# Mutating a minibinder against pyridoxamine 5'-phosphate oxidase

The surface that this minibinder covered on pyridoxamine 5'-phosphate oxidase from Actinomycetes combined a largely hydrophobic patch of strands and loops with a neighbouring cluster of positively charged side chains. All the structures and binding effects described here came from computation rather than experiment.

Target sequence: MPEPIPESHHDILEAKGLAFLATTRDHRPNVSPTWYLWDATQGHLLISLTDKRQKYRNLVRDPHVAACLILPDNQLRYIELRGHIEFTPDTNHDVVDAIARKYLDQDTYPHNPTEGTRVVAHLIPDYVRCFR

Starting binder, 71 residues: SEEQEAQDARDQARLAELREIYAETEASGDKAEAYELMAQVLELQDAMPEDREPYGEAFGLFFQVFALMER

Predicted starting complex, target first:
């Protein structure tokens, strides 16, 4: 069962925030920002990737992650998540287009023919800390 | 390797394109353009090995665009 996120910080889950996602390759950490969706039914944080992204390749080898979710206008309130990634297909682009609607106010996400195949990275939390 | 050097050159060319868009977006002050530019920056950064110089340059551009989004 995914670790629940306290209701006090659900505004961050719904907002146009950034998730700083930490992944590893050969025991070396890397962190980078990404956009996200919250799936309240599953209790998963959804991240859109393609199978040509370095982050995708790193996660296939080691799915353990941490993420810090922040708001651009209130950097003192944030959520720390730790857990693992599981992938599902995004064949119809439902998730990546939902990202475009949330962040870009567009019905479809911009892409190019060489980007690879869209997948959904589900961050399944097993540790949650909320600050402020 | 020649393969890696070619990829770095493509990534640097893309960075140059995004920096030109950044300059236009900074001048206009249009937040919607800043969000669209951030999407492109994030796509580029996530496509690169994290131990390569263009990755660090994309991360720097991320912070510049992030500041525009906050205006």
């Amino acid at each position: 069962m995914p670790e629940p996120i306290p209701e006090s910080h659900h505004d961050i889950l719904e907002a146009k925030g950034l998730a700083f996602l930490a992944t590893t390759r050969d025991h070396r950490p890397n962190v980078s920002p990404t956009w996200y969706l919250w799936d309240a039914t599953q209790g998963h944080l959804l991240i859109s990737l393609t199978d040509k992204r370095q982050k995708y390749r790193n996660l296939v080898r080691d799915p353990h992650v941490a993420a810090c979710l922040i708001l651009p206008d209130n950097q003192l309130r944030y959520i720390e998540l730790r857990g693992h990634i599981e992938f599902t297909p995004d064949t119809n682009h439902d998730v990546v287009d939902a990202i475009a609607r949330k962040y870009l106010d567009q019905d479809t996400y911009p892409h190019n023919p060489t980007e690879g195949t869209r997948v959904v990275a589900h961050l399944i939390p097993d540790y949650v800390r909320c600050f402020r | 390797s020649e393969e890696q050097e070619a990829q770095d050159a493509r990534d640097q060319a893309r960075l140059a394109e995004l920096r030109e868009i950044y300059a236009e977006t900074e001048a206009s002050g249009d937040k919607a353009e800043a969000y669209e530019l951030m999407a492109q920056v994030l796509e580029l950064q996530d496509a690169m090995p994290e131990d390569r110089e263009p990755y660090g340059e994309a991360f720097g551009l991320f912070f510049q665009v992030f500041a525009l989004m906050e205006r």

The binder met this surface with helices 2 and 3. Its M38, A39 and L42 lay against target W35, while its F59, F62 and F66 together covered target L18, F20, P33 and P72. Binder E43 and D46 faced the basic cluster of target R53, K55 and R118. Each mutant was made from the running best, initially the starting design, and compared with it.

## 1. D46E

The edit D46E, in helix 2, was predicted to diminish binding. The aspartate had formed salt bridges with target R53 and K55, and its backbone had hydrogen-bonded to that of target Q54. The mutant could not be placed reliably on the target. Since glutamate keeps the charge but adds a methylene group, side-chain length probably mattered here.

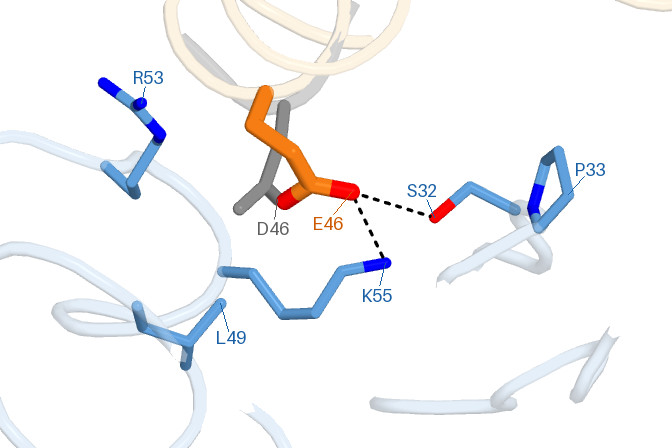
Binder edit D46E, with the old side chain in gray, the new one in orange, and target residues including R53 and K55 in blue. Only one of the repeated predictions is pictured each time, with dashes for its possible hydrogen bonds; the text goes by what most predictions agree on, which may be fewer bonds.

## 2. D46Y

With tyrosine at the same position, the D46Y mutant underperformed in silico. No dependable binding arrangement emerged for it. A bulky, neutral ring cannot reproduce the salt bridges to target R53 and K55, and it may also have crowded the close approach of the two backbones.

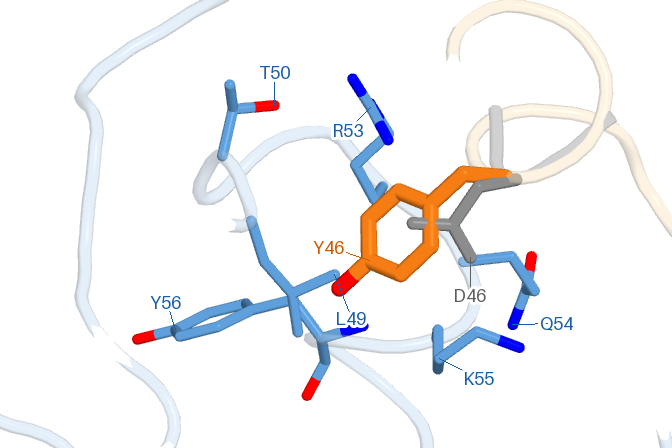
D46Y, with the mutant laid onto the earlier design's pose, near target R53, Q54 and K55.

## 3. A39F

A39F, also in helix 2, was predicted to be deleterious. Alanine had rested against target W35, whereas the mutant's position on the target was uncertain. A methyl group lets a helix lie close to a tryptophan ring, and there was probably too little room for phenylalanine.

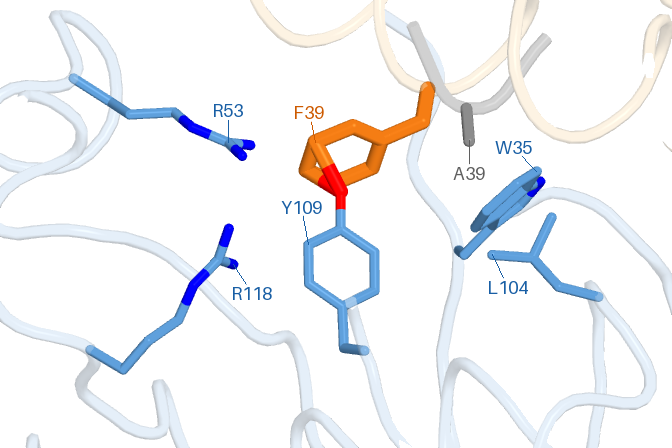
A39F among target W35, L104 and Y109.

## 4. Q7E

In helix 1, Q7E was predicted to be neutral. Neither residue made lasting contact with the target, which may explain the tolerance. Elsewhere, binder E43 lost its salt bridge to target R53 and its hydrogen bond to target Y109 without evident cost. The starting design remained the running best.

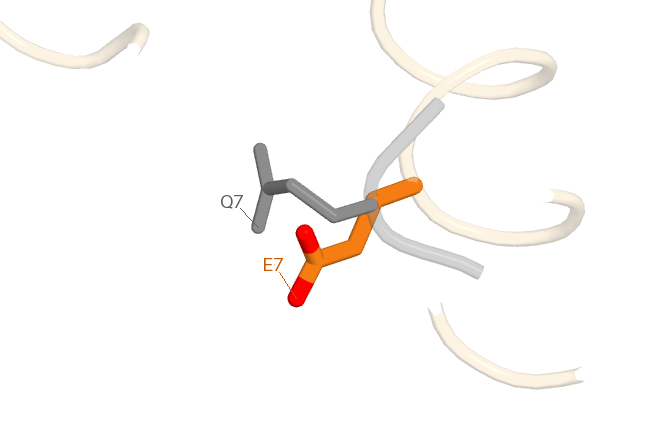
Q7E on the binder, with no target residue close enough to be drawn.

## 5. A47S

The helix 2 edit A47S was predicted to boost binding greatly, and this mutant became the running best. Alanine had only grazed target R53 and Q54, and serine had no persistent partner. Binder E50 gained contact with target Q54, while binder E43 lay less closely against target R53. These small changes did not explain so large an effect.

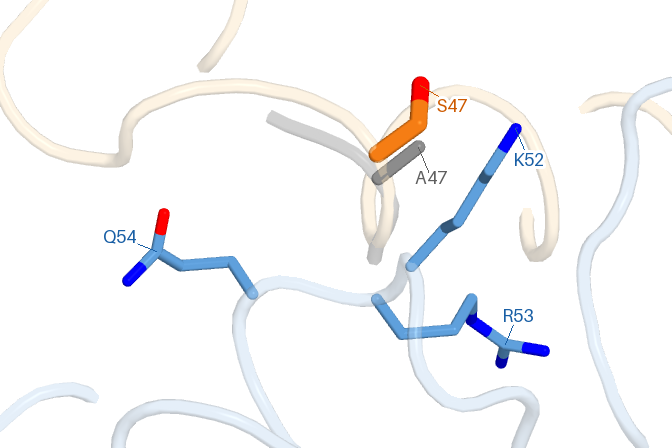
A47S beside target K52, R53 and Q54.

## 6. E50D

E50D, in the loop between helices 2 and 3, left predicted binding about the same and was not kept. Glutamate had formed a salt bridge with target R25, touched target N30 and Q54, and hydrogen-bonded to target N58. Aspartate retained only the salt bridge, suggesting that the other contacts contributed little.

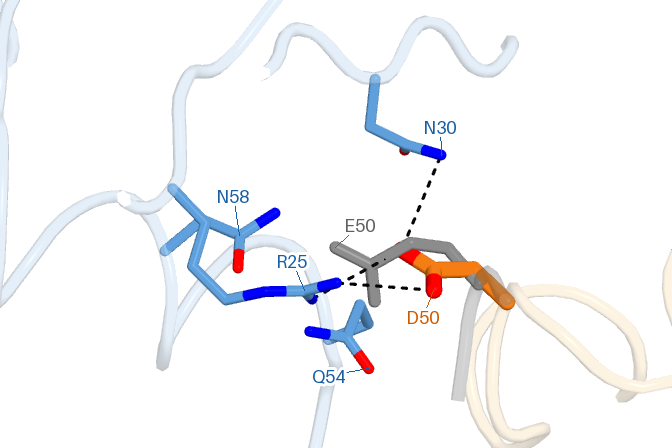
E50D with target R25, N30, Q54 and N58.

## 7. D46V

The D46V mutant underperformed badly in silico. In the running best, the aspartate had leaned on target R53 and paired with target K55, but with valine no trustworthy complex was obtained. Valine is uncharged and branches close to the backbone. Together with the glutamate and tyrosine mutants, this suggested that the site favored both the charge and the compact shape of aspartate.

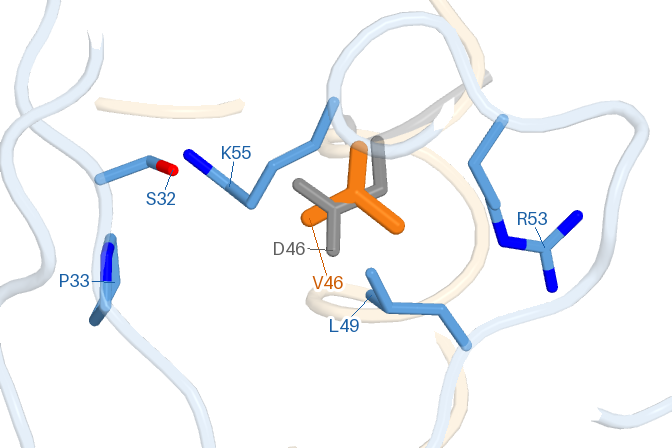
D46V near target P33, R53 and K55.

## 8. E50I

Placing isoleucine in the loop, E50I, was predicted to diminish binding sharply. Glutamate had faced the polar target residues R25, N30, Q54 and N58, and the mutant could not be positioned with any certainty. A hydrophobic, β-branched side chain may have suited neither these surroundings nor the conformation of the loop.

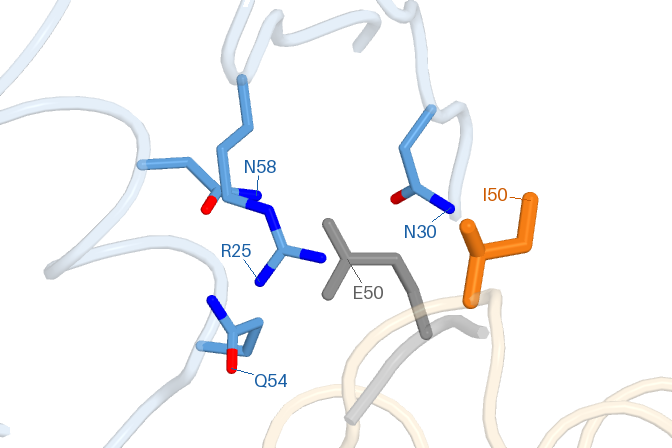
E50I, with the mutant laid onto the earlier design's pose, near target R25, N30, Q54 and N58.

## 9. E50T and Y55K

Together, E50T in the loop and Y55K in helix 3 were predicted to be strongly deleterious. Threonine still touched target N30 but lost the other contacts of glutamate, including the salt bridge to target R25. Lysine merely brushed target N30, to which tyrosine had hydrogen-bonded. Another β-branched residue in the loop, the loss of the tyrosine, or both could have been responsible.

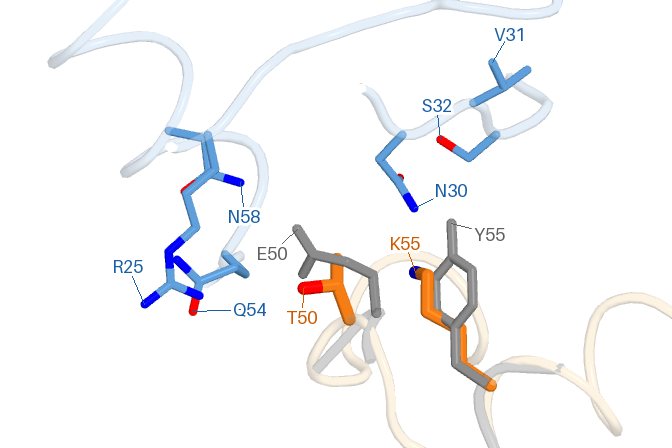
E50T and Y55K with target R25, N30, V31 and Q54.

## 10. Y35F

A large drop in binding was predicted for Y35F, in helix 2. The binder's tyrosine had lain against target K16 and Y103, and the mutant had no well-defined placement. The edit removed only a hydroxyl group, which pointed to a polar role for that group, perhaps as a hydrogen-bonding partner.

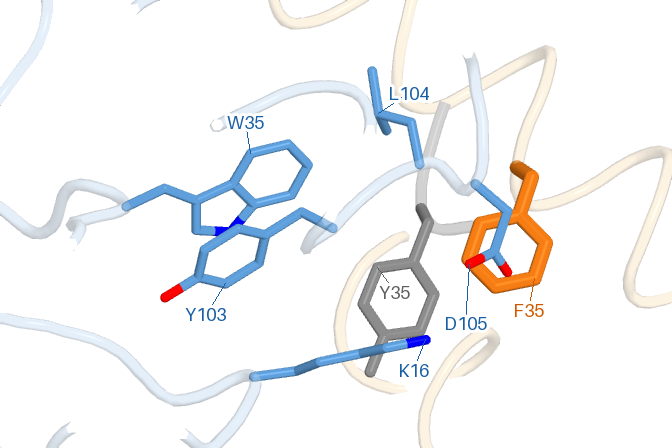
Y35F on the binder, near target K16, W35 and Y103.

## 11. E43K and E70D

The mutant combining E43K in helix 2 with E70D in helix 3 underperformed in silico. E43 had formed salt bridges with target R53 and R118 and a hydrogen bond with target Y109. In the mutant the binder shifted, and lysine instead met target P110, H111 and N112, while D70 scarcely reached target P72, the former partner of E70. Binder Y35, E36 and A39 lost their respective contacts with target K16, Q106 and W35. Repulsion between lysine and the arginines was a plausible cause, although neither edit was tested alone.

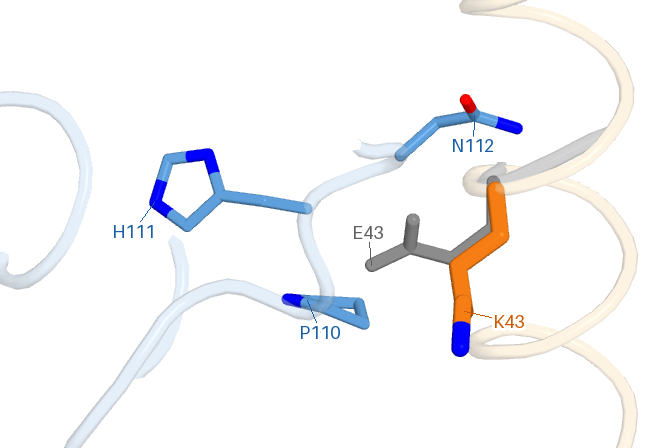
E43K, with the old binder laid onto the new pose, beside target P110, H111 and N112.

## 12. M38L and D46E

Pairing M38L with D46E in helix 2 was predicted to diminish binding severely. Methionine had contacted target W35, and aspartate target R53 and K55, but the mutant's contacts could not be assigned reliably. D46E had already been unfavorable alone, though before A47S was adopted, so the share due to leucine remained unclear.

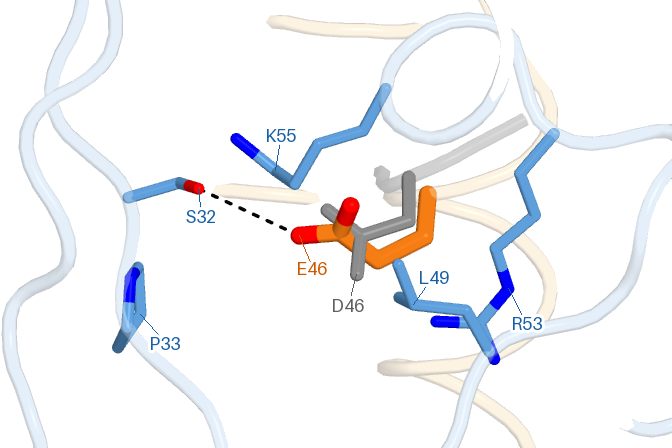
The D46E edit of the double mutant, near target P33, R53 and K55.

## 13. F62V

With F62V in helix 3, the mutant outperformed the running best in silico and replaced it. Phenylalanine had covered target L18, F20 and P33, whereas valine reached only P33. Other binder residues gained contacts, however: Q45 with target P33, F59 with target F20, and F66 with target L71. The smaller side chain may have let its neighbours settle more closely onto the hydrophobic patch.

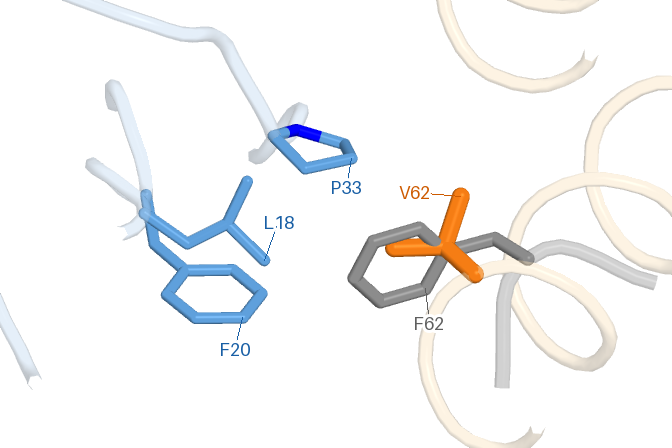
F62V against target L18, F20 and P33.

## 14. E43Q and F63H

The combination of E43Q in helix 2 and F63H in helix 3 was predicted to be highly deleterious. E43 had paired with target R53 and R118, and F63 had rested on target F20. No convincing bound arrangement was found for the mutant. One edit removed a complementary charge and the other put a more polar ring at a hydrophobic contact, so either could have contributed.

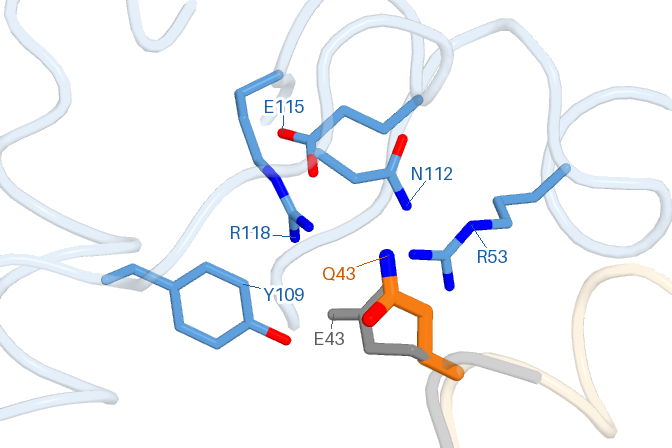
E43Q among target R53, Y109, E115 and R118.

## 15. F66I

F66I, in helix 3, was predicted to diminish binding. The aromatic ring had spanned target L18, I70, L71 and P72, of which isoleucine kept only L18 and P72. Binder A39, Q45 and M69 also lost contacts, although D46 gained hydrogen bonds to the target backbone. Isoleucine was probably too short to cover this part of the patch.

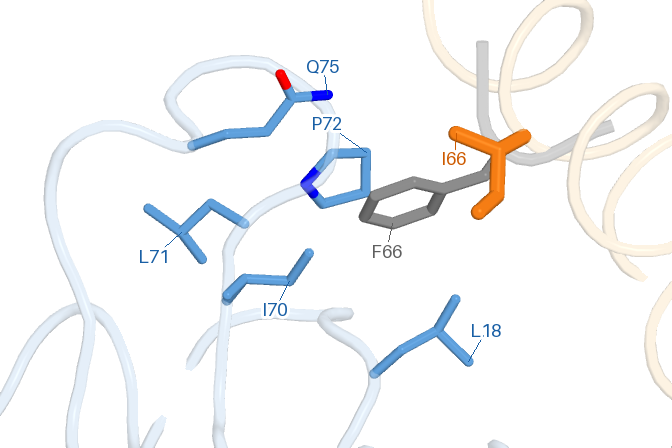
F66I with target L18, I70, L71 and P72.

## 16. E50A and E70G

E50A in the loop and E70G at the end of helix 3 were together predicted to boost binding, and both joined A47S and F62V in the running best. Alanine gave up the salt bridge to target R25 and only skimmed target N30. Glycine, like the glutamate before it, hardly met target P72 and D73. Meanwhile, binder M38 reached target L18 and binder F59 reached target V31. Trimming the periphery may have improved the central fit, but neither edit could be credited separately.

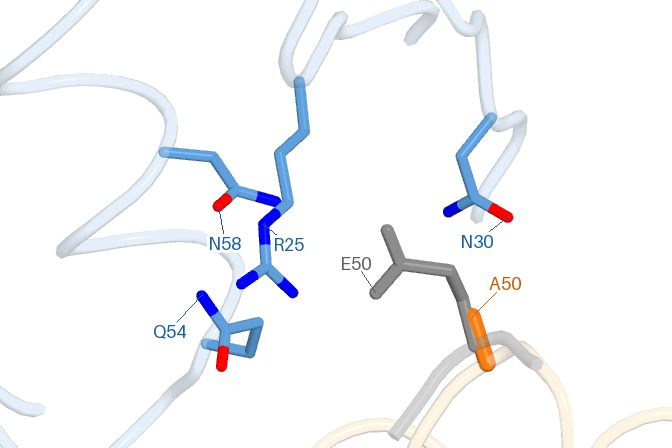
E50A near target R25, N30, Q54 and N58.

## 17. M69I

The helix 3 edit M69I was predicted to be neutral and was not carried forward. Both side chains lay against target P72, while contact with target L18 passed from binder M38 to binder L42. Either hydrophobic residue apparently served at this edge of the interface.

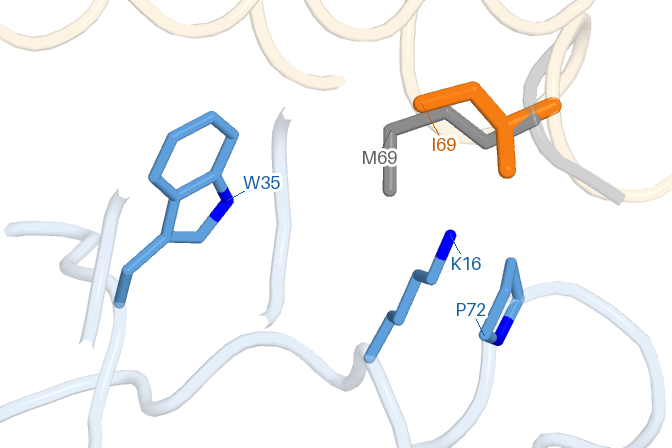
M69I with target K16, W35 and P72.

## 18. L42Y

In silico, the helix 2 mutant L42Y underperformed by a wide margin. Leucine had nestled against target P33, T34 and W35. Tyrosine hydrogen-bonded to target T34 and the backbone of target W35, but it left P33 and the binder shifted. Although binder E43 and D46 found new partners, binder Y35 lost target K16 and Y103, and binder E36 lost target Q106. The larger ring probably displaced the helix at a cost that the new bonds did not repay.

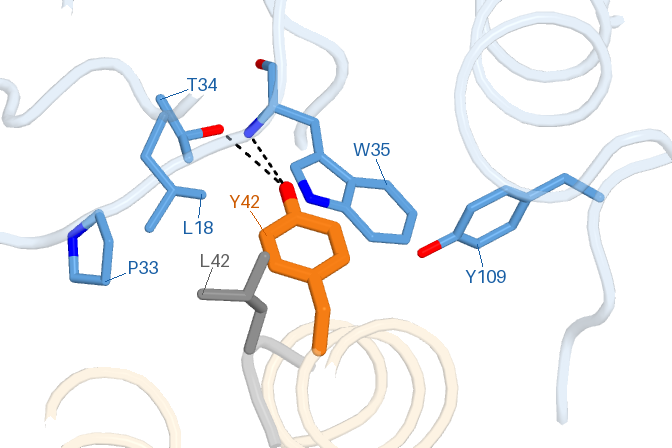
L42Y beside target P33, T34 and W35.

## The best design and what this target favors

The best design carried A47S, E50A, F62V and E70G. It far outperformed the starting design in silico, and its interface was predicted with confidence.

Final sequence: SEEQEAQDARDQARLAELREIYAETEASGDKAEAYELMAQVLELQDSMPADREPYGEAFGLVFQVFALMGR

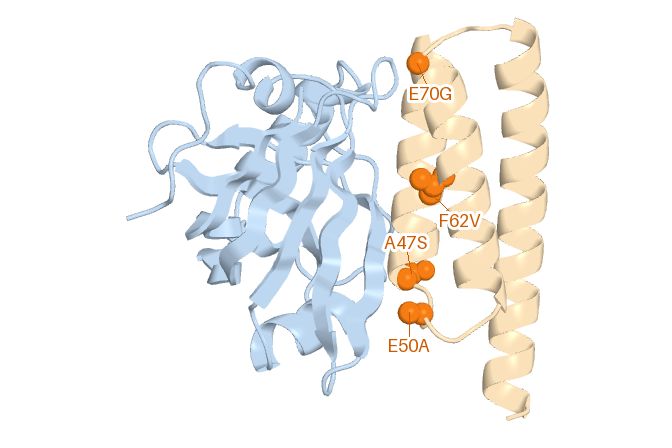
The whole final complex, with the target in pale blue, the binder in pale orange, and the side chains that differ from the start as orange spheres.

The predictions favored acidic binder residues opposite the target's basic cluster: aspartate specifically at position 46, for target R53 and K55, and probably glutamate at 43, for target R53 and R118. The latter was only ever changed alongside another edit. They also favored tyrosine at binder position 35, which in the final model hydrogen-bonded to the backbone of target K16.

Across the hydrophobic patch, the preferred size depended on position. The models favored a small residue at binder position 39 and leucine at 42 beside target W35, valine at 62 over target P33, and a broad aromatic ring at 66 across target L18 and I70 to P72. Binder M38, F59, F63 and M69 completed this face. At the margins, the predictions favored serine at 47 and, as a pair, alanine at 50 and glycine at 70.

The binder changes to avoid, according to the predictions, were bulky rings at 39 or 42, loss of the hydroxyl at 35, a longer or uncharged residue at 46, and probably β-branching at 50 or loss of the negative charge at 43.